# Substitutions in a minibinder against a bacterial YdhG-like protein

The surface this binder covered was a set of strands and their adjoining loops on a bacterial YdhG-like domain-containing protein. Positively charged arginines and lysines lay there alongside tyrosines, a valine and an isoleucine.

The target sequence: MAAGANGDTESVANKTQPTGADVEEFLGTLTDDVTRADCGHLIDLMRAATGEPAAMWGPSIIGFGNRTYRYASGHHGNTALIGFAPRSTALVLYLSLDLDDHRDALQRLGKHRTGKGCLYIKRLADVDESELRALIESSVRAARALSADS

The starting design, a helical minibinder of 76 residues: DEAEKIVIKFEEGAGKPSYEYYLEVMKEARKAGITREEFAKAFEEFLENMLMAGNLSEEQVEELRKILREVLKEWQ

Backbone model:
């Protein structure tokens, strides 16, 4: 809570913040060993790409880093640079990419689905790790570019 | 597999919220053996995904939550 703010009155107004909940405690609630291992691997990839520690951004959302963005209303928001969530049907990756611009990479990736700005992967064993890492790195670069001159 | 098909239908309807559309999706989910609790959880997870991805605004998500609550009253 206090870690995310410079004081409520002097900093950028934020609508979304990390929850302060323990990522390792959350991972301990996952009953499927494969899902838990895949989450650990995604954490490693995203931490390496961002240089940031994992933080909970919702009940099940693990996010890395922080960026400010502007809503159409003129208000500023706050979100993670990149993140993911283990869901009942898939791992959901929140990439800051227009996935239509990455069709060739997605074709090489392996088994996945895209929908409404999300990348869905059932198991990391279904995908090529180097292609996934490249998409993650591209996402982080894109997210930082959006933040740099706002 | 059946849960994935239902999530795709959630995505197809999100841009133009319709009580009747989501009622039909709910009936499909029930016929496929998805429980009321599983359906509600999947819908909430979907809404969180759309919000986090920047695909839906908070206002759009709240409108869909209202639709979910109304649709769930019809679970039989």
């Amino acid at each position: 809570m206090a870690a995310g703010a410079n004081g409520d009155t002097e900093s950028v107004a934020n609508k979304t913040q990390p929850t302060g909940a323990d990522v390792e405690e959350f991972l301990g609630t996952l009953t499927d060993d494969v899902t838990r291992a895949d989450c650990g691997h995604l954490i490693d990839l995203m931490r390496a790409a961002t240089g940031e520690p994992a933080a909970m951004w919702g009940p099940s959302i693990i996010g890395f880093g922080n960026r400010t963005y502007r809503y159409a209303s003129g208000h500023h928001g706050n979100t993670a640079l990149i993140g993911f969530a283990p869901r009942s049907t898939a791992l959901v990756l929140y990439l800051s990419l227009d996935l239509d611009d990455h069709r060739d990479a997605l074709q090489r990736l392996g088994k996945h689905r895209t929908g409404k700005g999300c990348l869905y992967i059932k198991r990391l064993a279904d995908v090529d790790e180097s292609e996934l890492r490249a998409l993650i790195e591209s996402s982080v670069r894109a997210a930082r570019a959006l933040s740099a001159d706002s | 597999d059946e849960a994935e098909k239902i999530v795709i239908k959630f995505e197809e309807g999100a841009g133009k919220p319709s009580y009747e559309y989501y009622l039909e999706v709910m009936k499909e989910a029930r016929k496929a053996g998805i429980t009321r609790e599983e359906f509600a959880k999947a819908f909430e997870e979907f809404l969180e995904n759309m919000l986090m991805a920047g695909n839906l605004s908070e206002e759009q998500v709240e409108e869909l939550r209202k639709i979910l609550r109304e649709v769930l009253k019809e679970w039989q």

At the start, the binder's first helix lay against target Arg113, while its third ran past target Arg87, Tyr94 and Ile61. Each mutant was made from the running best and compared with it. Every structure and binding outcome described here was computed, and none was measured.

## Glutamate 58 to lysine

Glu58, in the binder's fourth helix, only grazed target Lys15. With lysine there, predicted affinity went up. Lys58 had no lasting partner, and binder Glu11 and Met50 stopped resting against target Lys116, so the contacts did not explain the gain. The substitution was carried forward.

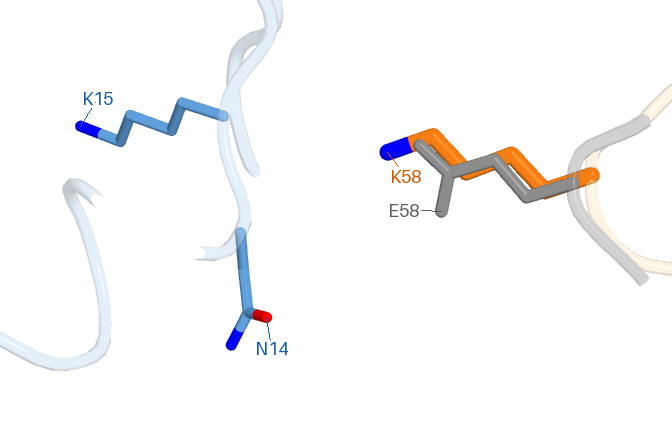
Glutamate 58 to lysine, with the old side chain in gray, the new one in orange, and target Asn14 and Lys15 in blue. In every panel, a dashed line is a polar contact in that particular model; the description keeps to bonds found in a majority of the models.

## Methionine 52 to isoleucine

Met52, in the binder's third helix, lay against target Ile61 and Tyr94. The isoleucine mutant was flagged in prediction as probably looser than the running best. It could not be placed reliably on the target and was dropped. Perhaps a shorter, branched side chain could not match methionine's flexible reach.

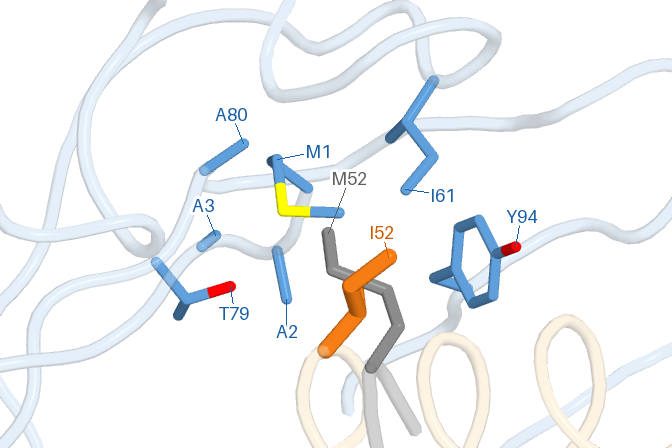
Methionine 52 to isoleucine, with target residues including Ile61, Thr79, Ala80 and Tyr94.

## Aspartate 1 to glutamine

Asp1, at the binder's tip, formed a salt bridge with target Lys122. If tested, the glutamine mutant would be expected to come out behind the running best. Gln1 held no stable contact, and the binder shifted: it reached target Trp57 and Tyr71 but lost its hydrogen bonds to Ser88 and its packing against Val92. The negative charge may have helped hold the binder in position, and Asp1 stayed.

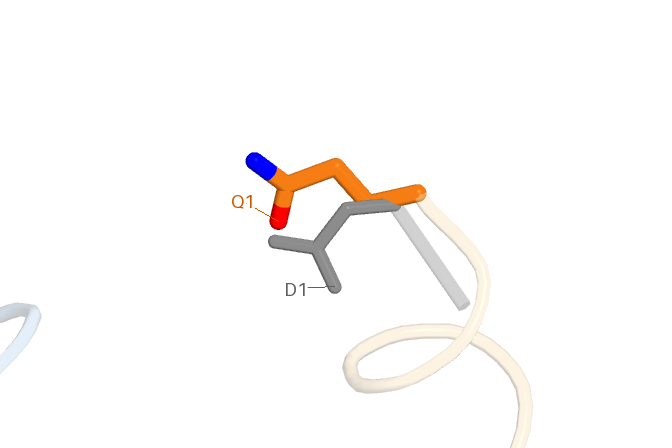
Aspartate 1 to glutamine, with the old binder overlaid on the new pose and no target residue near enough to draw.

## Glycine 15 to aspartate

Gly15, in a binder loop, had no consistent contact with the target. Aspartate sent predicted affinity sharply up. Asp15 formed a salt bridge with target Lys116, binder Glu11 and Met50 settled back against that lysine, and binder Leu51 met target Lys15. The new charge pair probably steadied a flexible lysine where its neighbors could pack around it. This mutant became the running best.

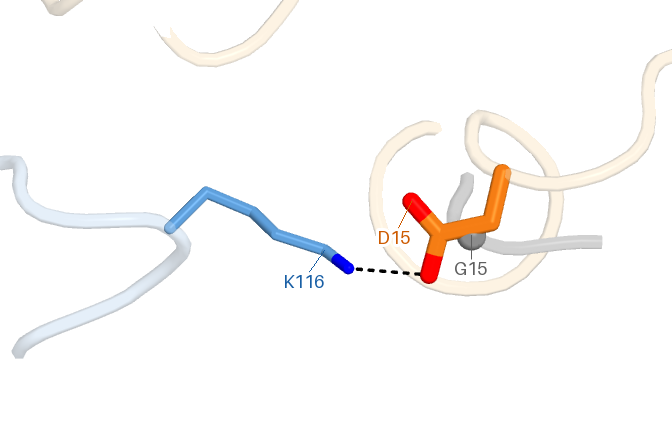
Glycine 15 to aspartate, with target Lys116.

## Asparagine 49 to serine

Asn49, in the binder's third helix, hydrogen-bonded to target Arg87 and Tyr94 and pressed against Val92 and Tyr94. The prediction marked the serine mutant as probably looser than the running best. Ser49 kept the Tyr94 contacts but lost Arg87 and Val92, likely because it was too short to span the site. Asparagine was retained.

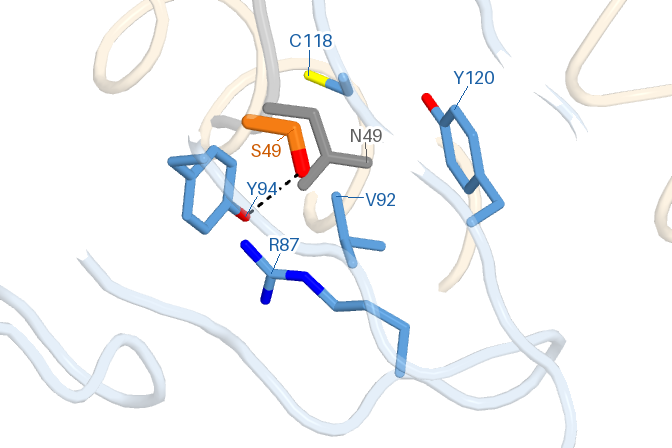
Asparagine 49 to serine, with target Arg87, Val92, Tyr94, Cys118 and Tyr120.

## Glutamate 48 to tryptophan

Glu48, also in the binder's third helix, made a salt bridge with target Arg87. In a test, the tryptophan mutant would be expected to finish far behind the running best. No trustworthy bound arrangement emerged, and it was discarded. Losing the charge pair was a plausible cause, since a neutral ring cannot replace a carboxylate's charge.

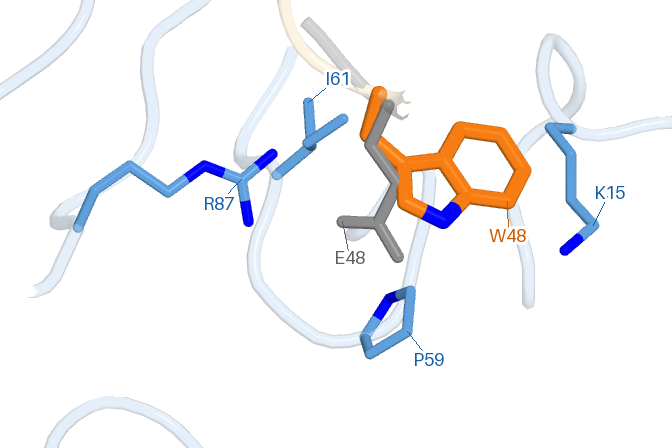
Glutamate 48 to tryptophan, overlaid on the earlier design's pose, with target Lys15, Pro59, Ile61 and Arg87.

## Glutamate 45 to arginine

A helical turn earlier, binder Glu45 leaned on target Arg87 and hydrogen-bonded to Ser88. Predicted affinity fell steeply with arginine. The mutant's position on the target was uncertain, but a positive charge beside Arg87 could have caused repulsion and disrupted the Ser88 bond. Glu45 stayed.

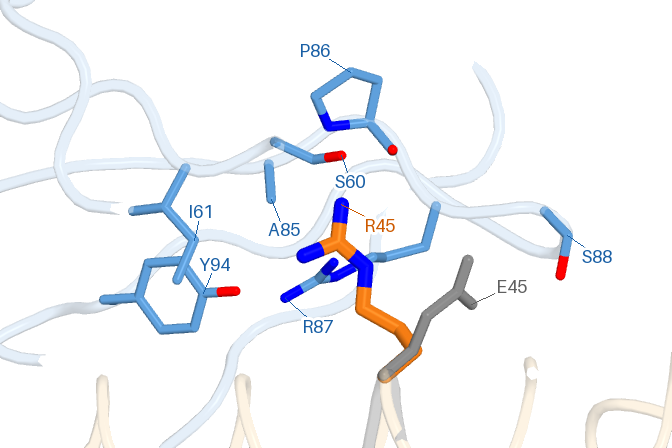
Glutamate 45 to arginine, overlaid on the earlier design's pose, with target residues including Arg87 and Ser88.

## Glutamate 45 to tyrosine

The same binder glutamate, the partner of target Arg87 and Ser88, next became tyrosine. This mutant was flagged as probably much looser than the running best in modelled binding. Tyr45 still lay against Arg87 but made no bond to Ser88, and the binder also lost Glu4's bridge to target Lys122 and Leu51's contact with target Lys15. Packing alone apparently could not replace an acidic hydrogen-bond acceptor, and the mutant was dropped.

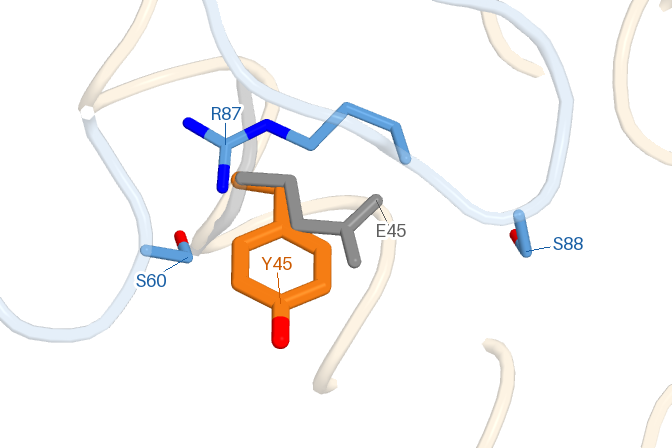
Glutamate 45 to tyrosine, with target Ser60, Arg87 and Ser88.

## Isoleucine 8 to methionine

Ile8, in the binder's first helix, rested against target Arg113. If tested, the methionine mutant would be expected to trail the running best. Met8 touched the same arginine, so the contacts left the decline unexplained. The stiffer isoleucine may have offered a better-defined surface, and it was kept.

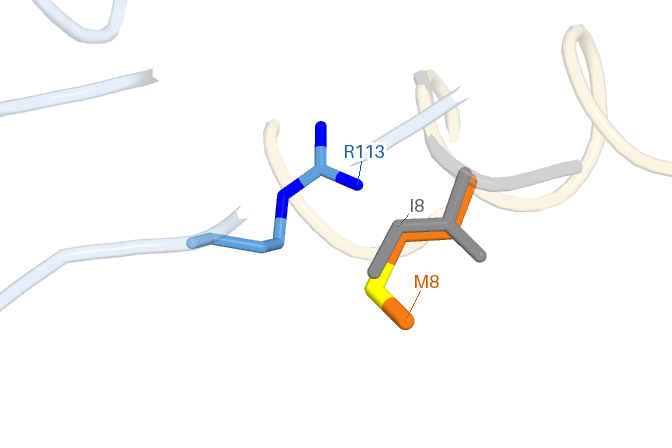
Isoleucine 8 to methionine, with target Arg113.

## Alanine 42 to leucine

Ala42, in the binder's third helix, had no regular partner on the target. Leucine moved predicted affinity up. Leu42 only brushed target Ser88 and Thr89, which offered a thin explanation, though the larger side chain may have filled some space beside that loop. It joined Lys58 and Asp15 in the running best.

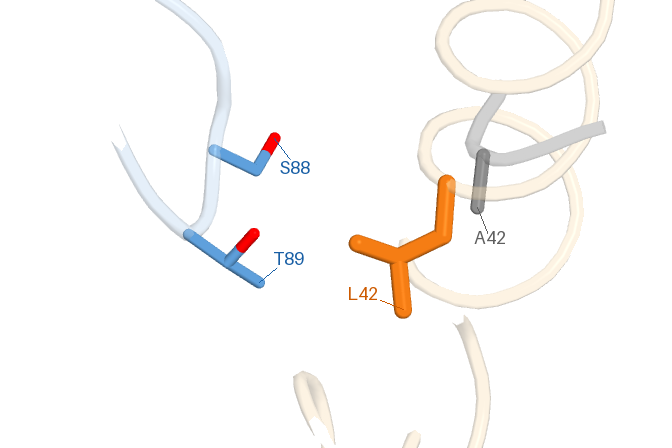
Alanine 42 to leucine, with target Ser88 and Thr89.

## Glutamate 48 to methionine

Binder Glu48, paired with target Arg87, was replaced by methionine. The prediction flagged this as probably far looser than the running best. Met48 lay against target Trp57 in a shifted pose, and binder Ala53 reached target Gly117, while some packing against target Lys116 and Ser88 disappeared. The missing salt bridge had probably helped align the helix. The substitution was not kept.

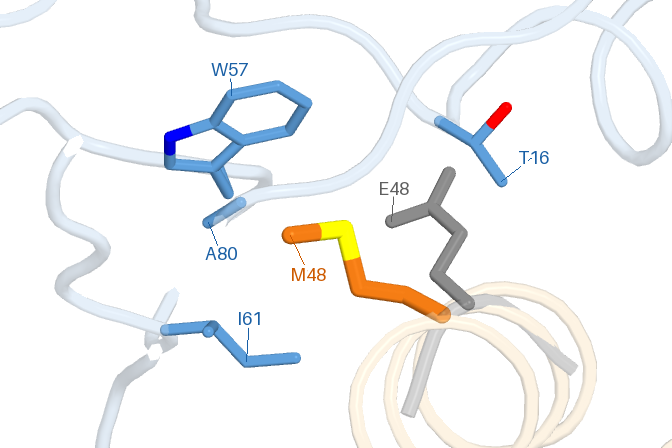
Glutamate 48 to methionine, with the old binder overlaid on the new pose beside target Thr16, Trp57, Ile61 and Ala80.

## Asparagine 49 to glutamine

Binder Asn49, which touched target Arg87, Val92 and Tyr94, was lengthened by one carbon to glutamine. Put to a test, this mutant would be expected to land far behind the running best. Gln49 packed against target Val92, Tyr94 and Cys118, but hydrogen-bonded to Tyr120 instead of Arg87 and Tyr94. Binder Glu45 also lost its packing against target Ser88. The longer amide seemed to overshoot its original partners, and asparagine stayed.

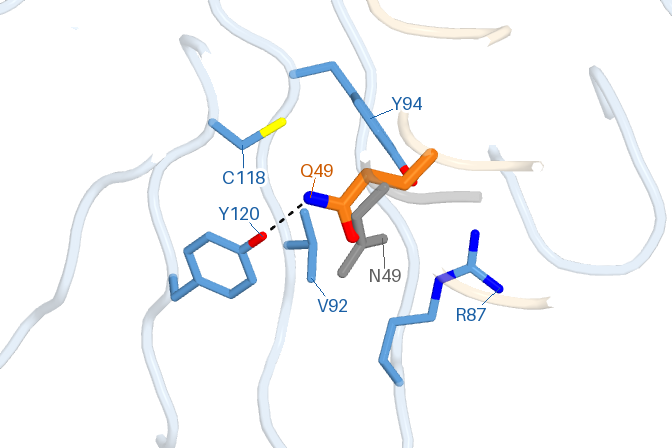
Asparagine 49 to glutamine, with target Arg87, Val92, Tyr94, Cys118 and Tyr120.

## Glutamate 48 to phenylalanine

Phenylalanine took the place of binder Glu48, the salt-bridge partner of target Arg87. Predicted affinity went far down. The binder adopted a different pose, with Phe48 against target Trp57, Ile61, Ala80 and Tyr94. This hydrophobic contact apparently could not repay the loss of the charge pair and the original alignment, and the mutant was set aside.

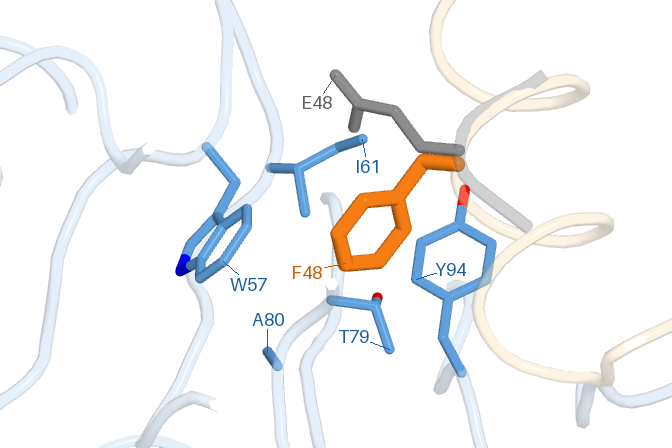
Glutamate 48 to phenylalanine, with the old binder overlaid on the new pose beside target Trp57, Ile61, Thr79, Ala80 and Tyr94.

## Asparagine 49 to leucine

Binder Asn49, hydrogen-bonded to target Arg87 and Tyr94, became the similarly sized but nonpolar leucine. Its modelled binding was marked as probably much looser than that of the running best. Leu49 touched target Arg87 and Val92 without hydrogen bonds. Binder Glu45 traded its hold on target Ser88 for a salt bridge with Arg87, and new contacts appeared at target Trp57 and Tyr71. The site seemed to need polarity as well as size, and Asn49 remained.

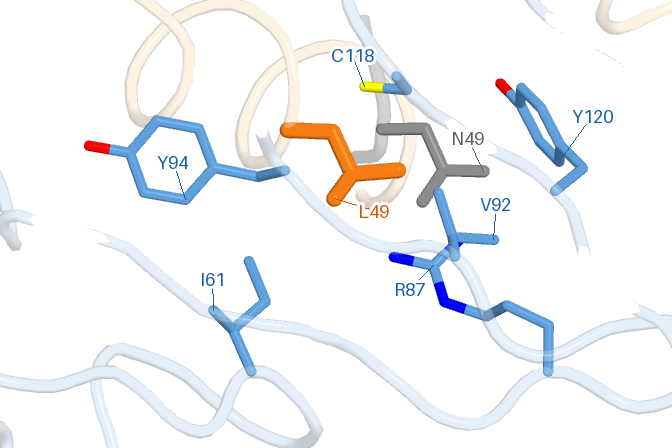
Asparagine 49 to leucine, with target residues including Arg87, Val92 and Tyr94.

## Isoleucine 8 to serine

Binder Ile8, lying against target Arg113, was shortened to serine. If tested, this mutant would be expected to fall far short of the running best. Ser8 hardly reached the arginine, suggesting that the long target side chain needed a nonpolar surface to rest on. The substitution was dropped.

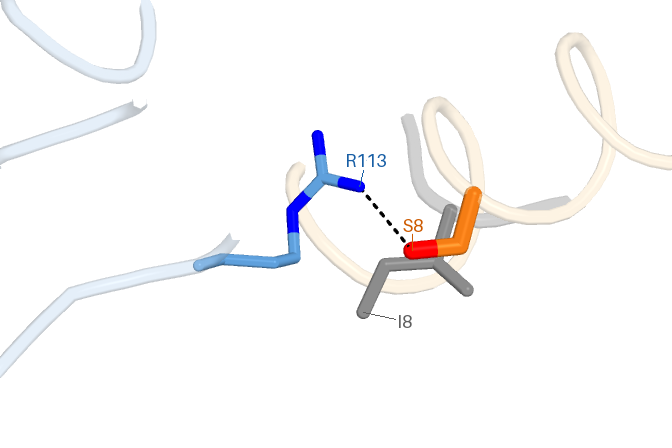
Isoleucine 8 to serine, with target Arg113.

## Glutamate 4 to tryptophan

Glu4, in the binder's first helix, formed salt bridges with target Arg113 and Lys122. With tryptophan, predicted affinity dropped sharply. Trp4 hydrogen-bonded to the backbone of target Thr89 and lay across Thr89, Ala90, Arg113 and Lys122, while binder Glu11 and Met50 came away from target Lys116. Charge pairing probably mattered more here than coverage, and Glu4 stayed.

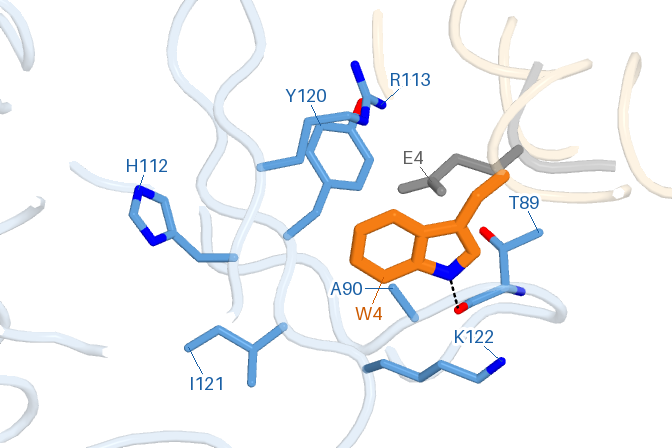
Glutamate 4 to tryptophan, with target residues including Thr89, Ala90, Arg113 and Lys122.

## Alanine 3 to leucine

Ala3, in the binder's first helix, made only glancing contact with target Thr89. The prediction flagged the leucine mutant as probably indistinguishable from the running best. Leu3 touched Thr89 just as lightly, and binder Leu51 lost contact with target Lys15. The extra bulk seemed to find little to grip and was not carried forward.

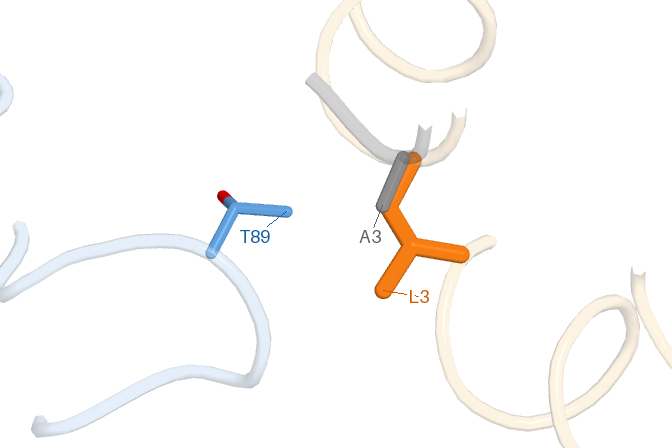
Alanine 3 to leucine, with target Thr89.

## Isoleucine 8 to aspartate

Binder Ile8, the nonpolar neighbor of target Arg113, became aspartate. In a test, this mutant would be expected to come out far behind the running best. Asp8 did form a salt bridge with Arg113, but binder Glu4 and Glu11 lost theirs, and Glu11 also left target Lys116. The new acid probably competed for an arginine that was already paired, while removing its nonpolar support. Isoleucine was kept.

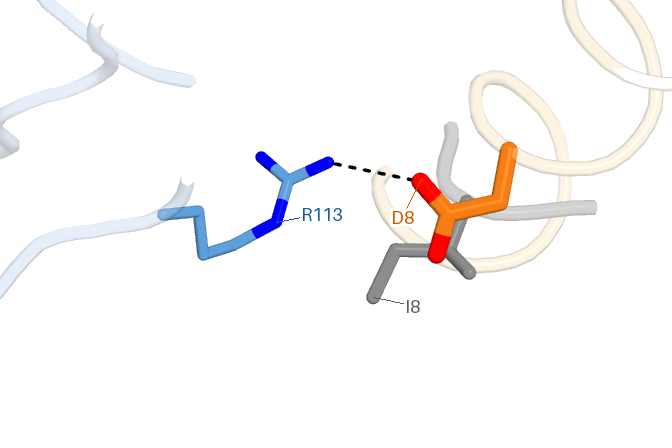
Isoleucine 8 to aspartate, with target Arg113.

## Lysine 58 to glutamine

Lys58, in the binder's fourth helix, had no persistent target contact. With glutamine, predicted affinity stayed flat. Gln58 found no partner either, which hinted that the earlier gain here came from removing glutamate more than from adding a positive charge. Lys58 remained.

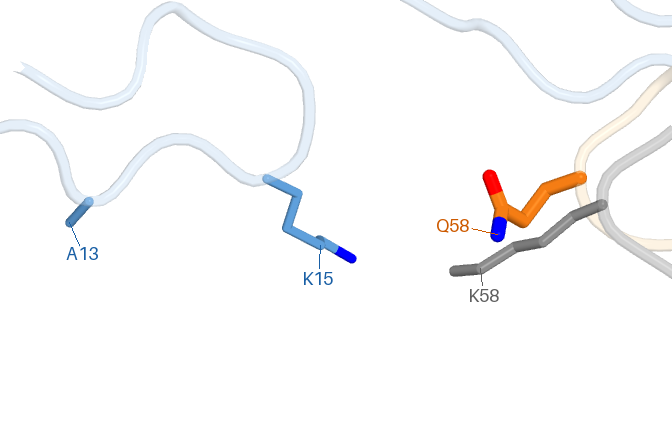
Lysine 58 to glutamine, with target Ala13 and Lys15.

## The resulting design

The best design overall combined glycine 15 to aspartate, alanine 42 to leucine and glutamate 58 to lysine. It ranked far above the start in predicted binding, and its interface was modelled with confidence.

Its sequence: DEAEKIVIKFEEGADKPSYEYYLEVMKEARKAGITREEFAKLFEEFLENMLMAGNLSKEQVEELRKILREVLKEWQ

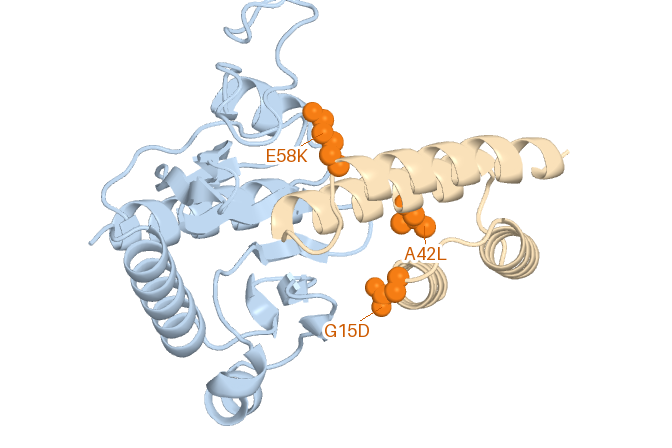
The whole final complex, with the target in pale blue, the binder in pale orange, and side chains that differ from the start as orange spheres.

## What this target wants from a binder

The predictions favored well-placed acids facing the target's basic residues: binder Glu4 against Arg113 and Lys122, Asp1 near Lys122, Asp15 against Lys116, and Glu48 against Arg87. Binder Glu11 also paired with target Arg113, though it was never varied. On the binder's third helix, they favored Glu45 for its hydrogen bonding to target Ser88, and Asn49 for an amide of just the length to reach target Arg87 and Tyr94.

Nonpolar shape counted too, with binder Ile8 preferred against target Arg113 and binder Met52 against target Ile61 and Tyr94. At the margins of the interface, the predictions favored leucine at binder position 42 and lysine or glutamine at 58, while alanine and leucine did equally well at 3.

The predictions argued against trading binder Glu4, Glu45 or Glu48 for hydrophobic bulk, putting a positive charge at 45, changing the length or polarity of Asn49, or placing a small polar or acidic residue at 8. Across these mutants, a new contact was most useful when it left the existing salt bridges and hydrogen bonds in place.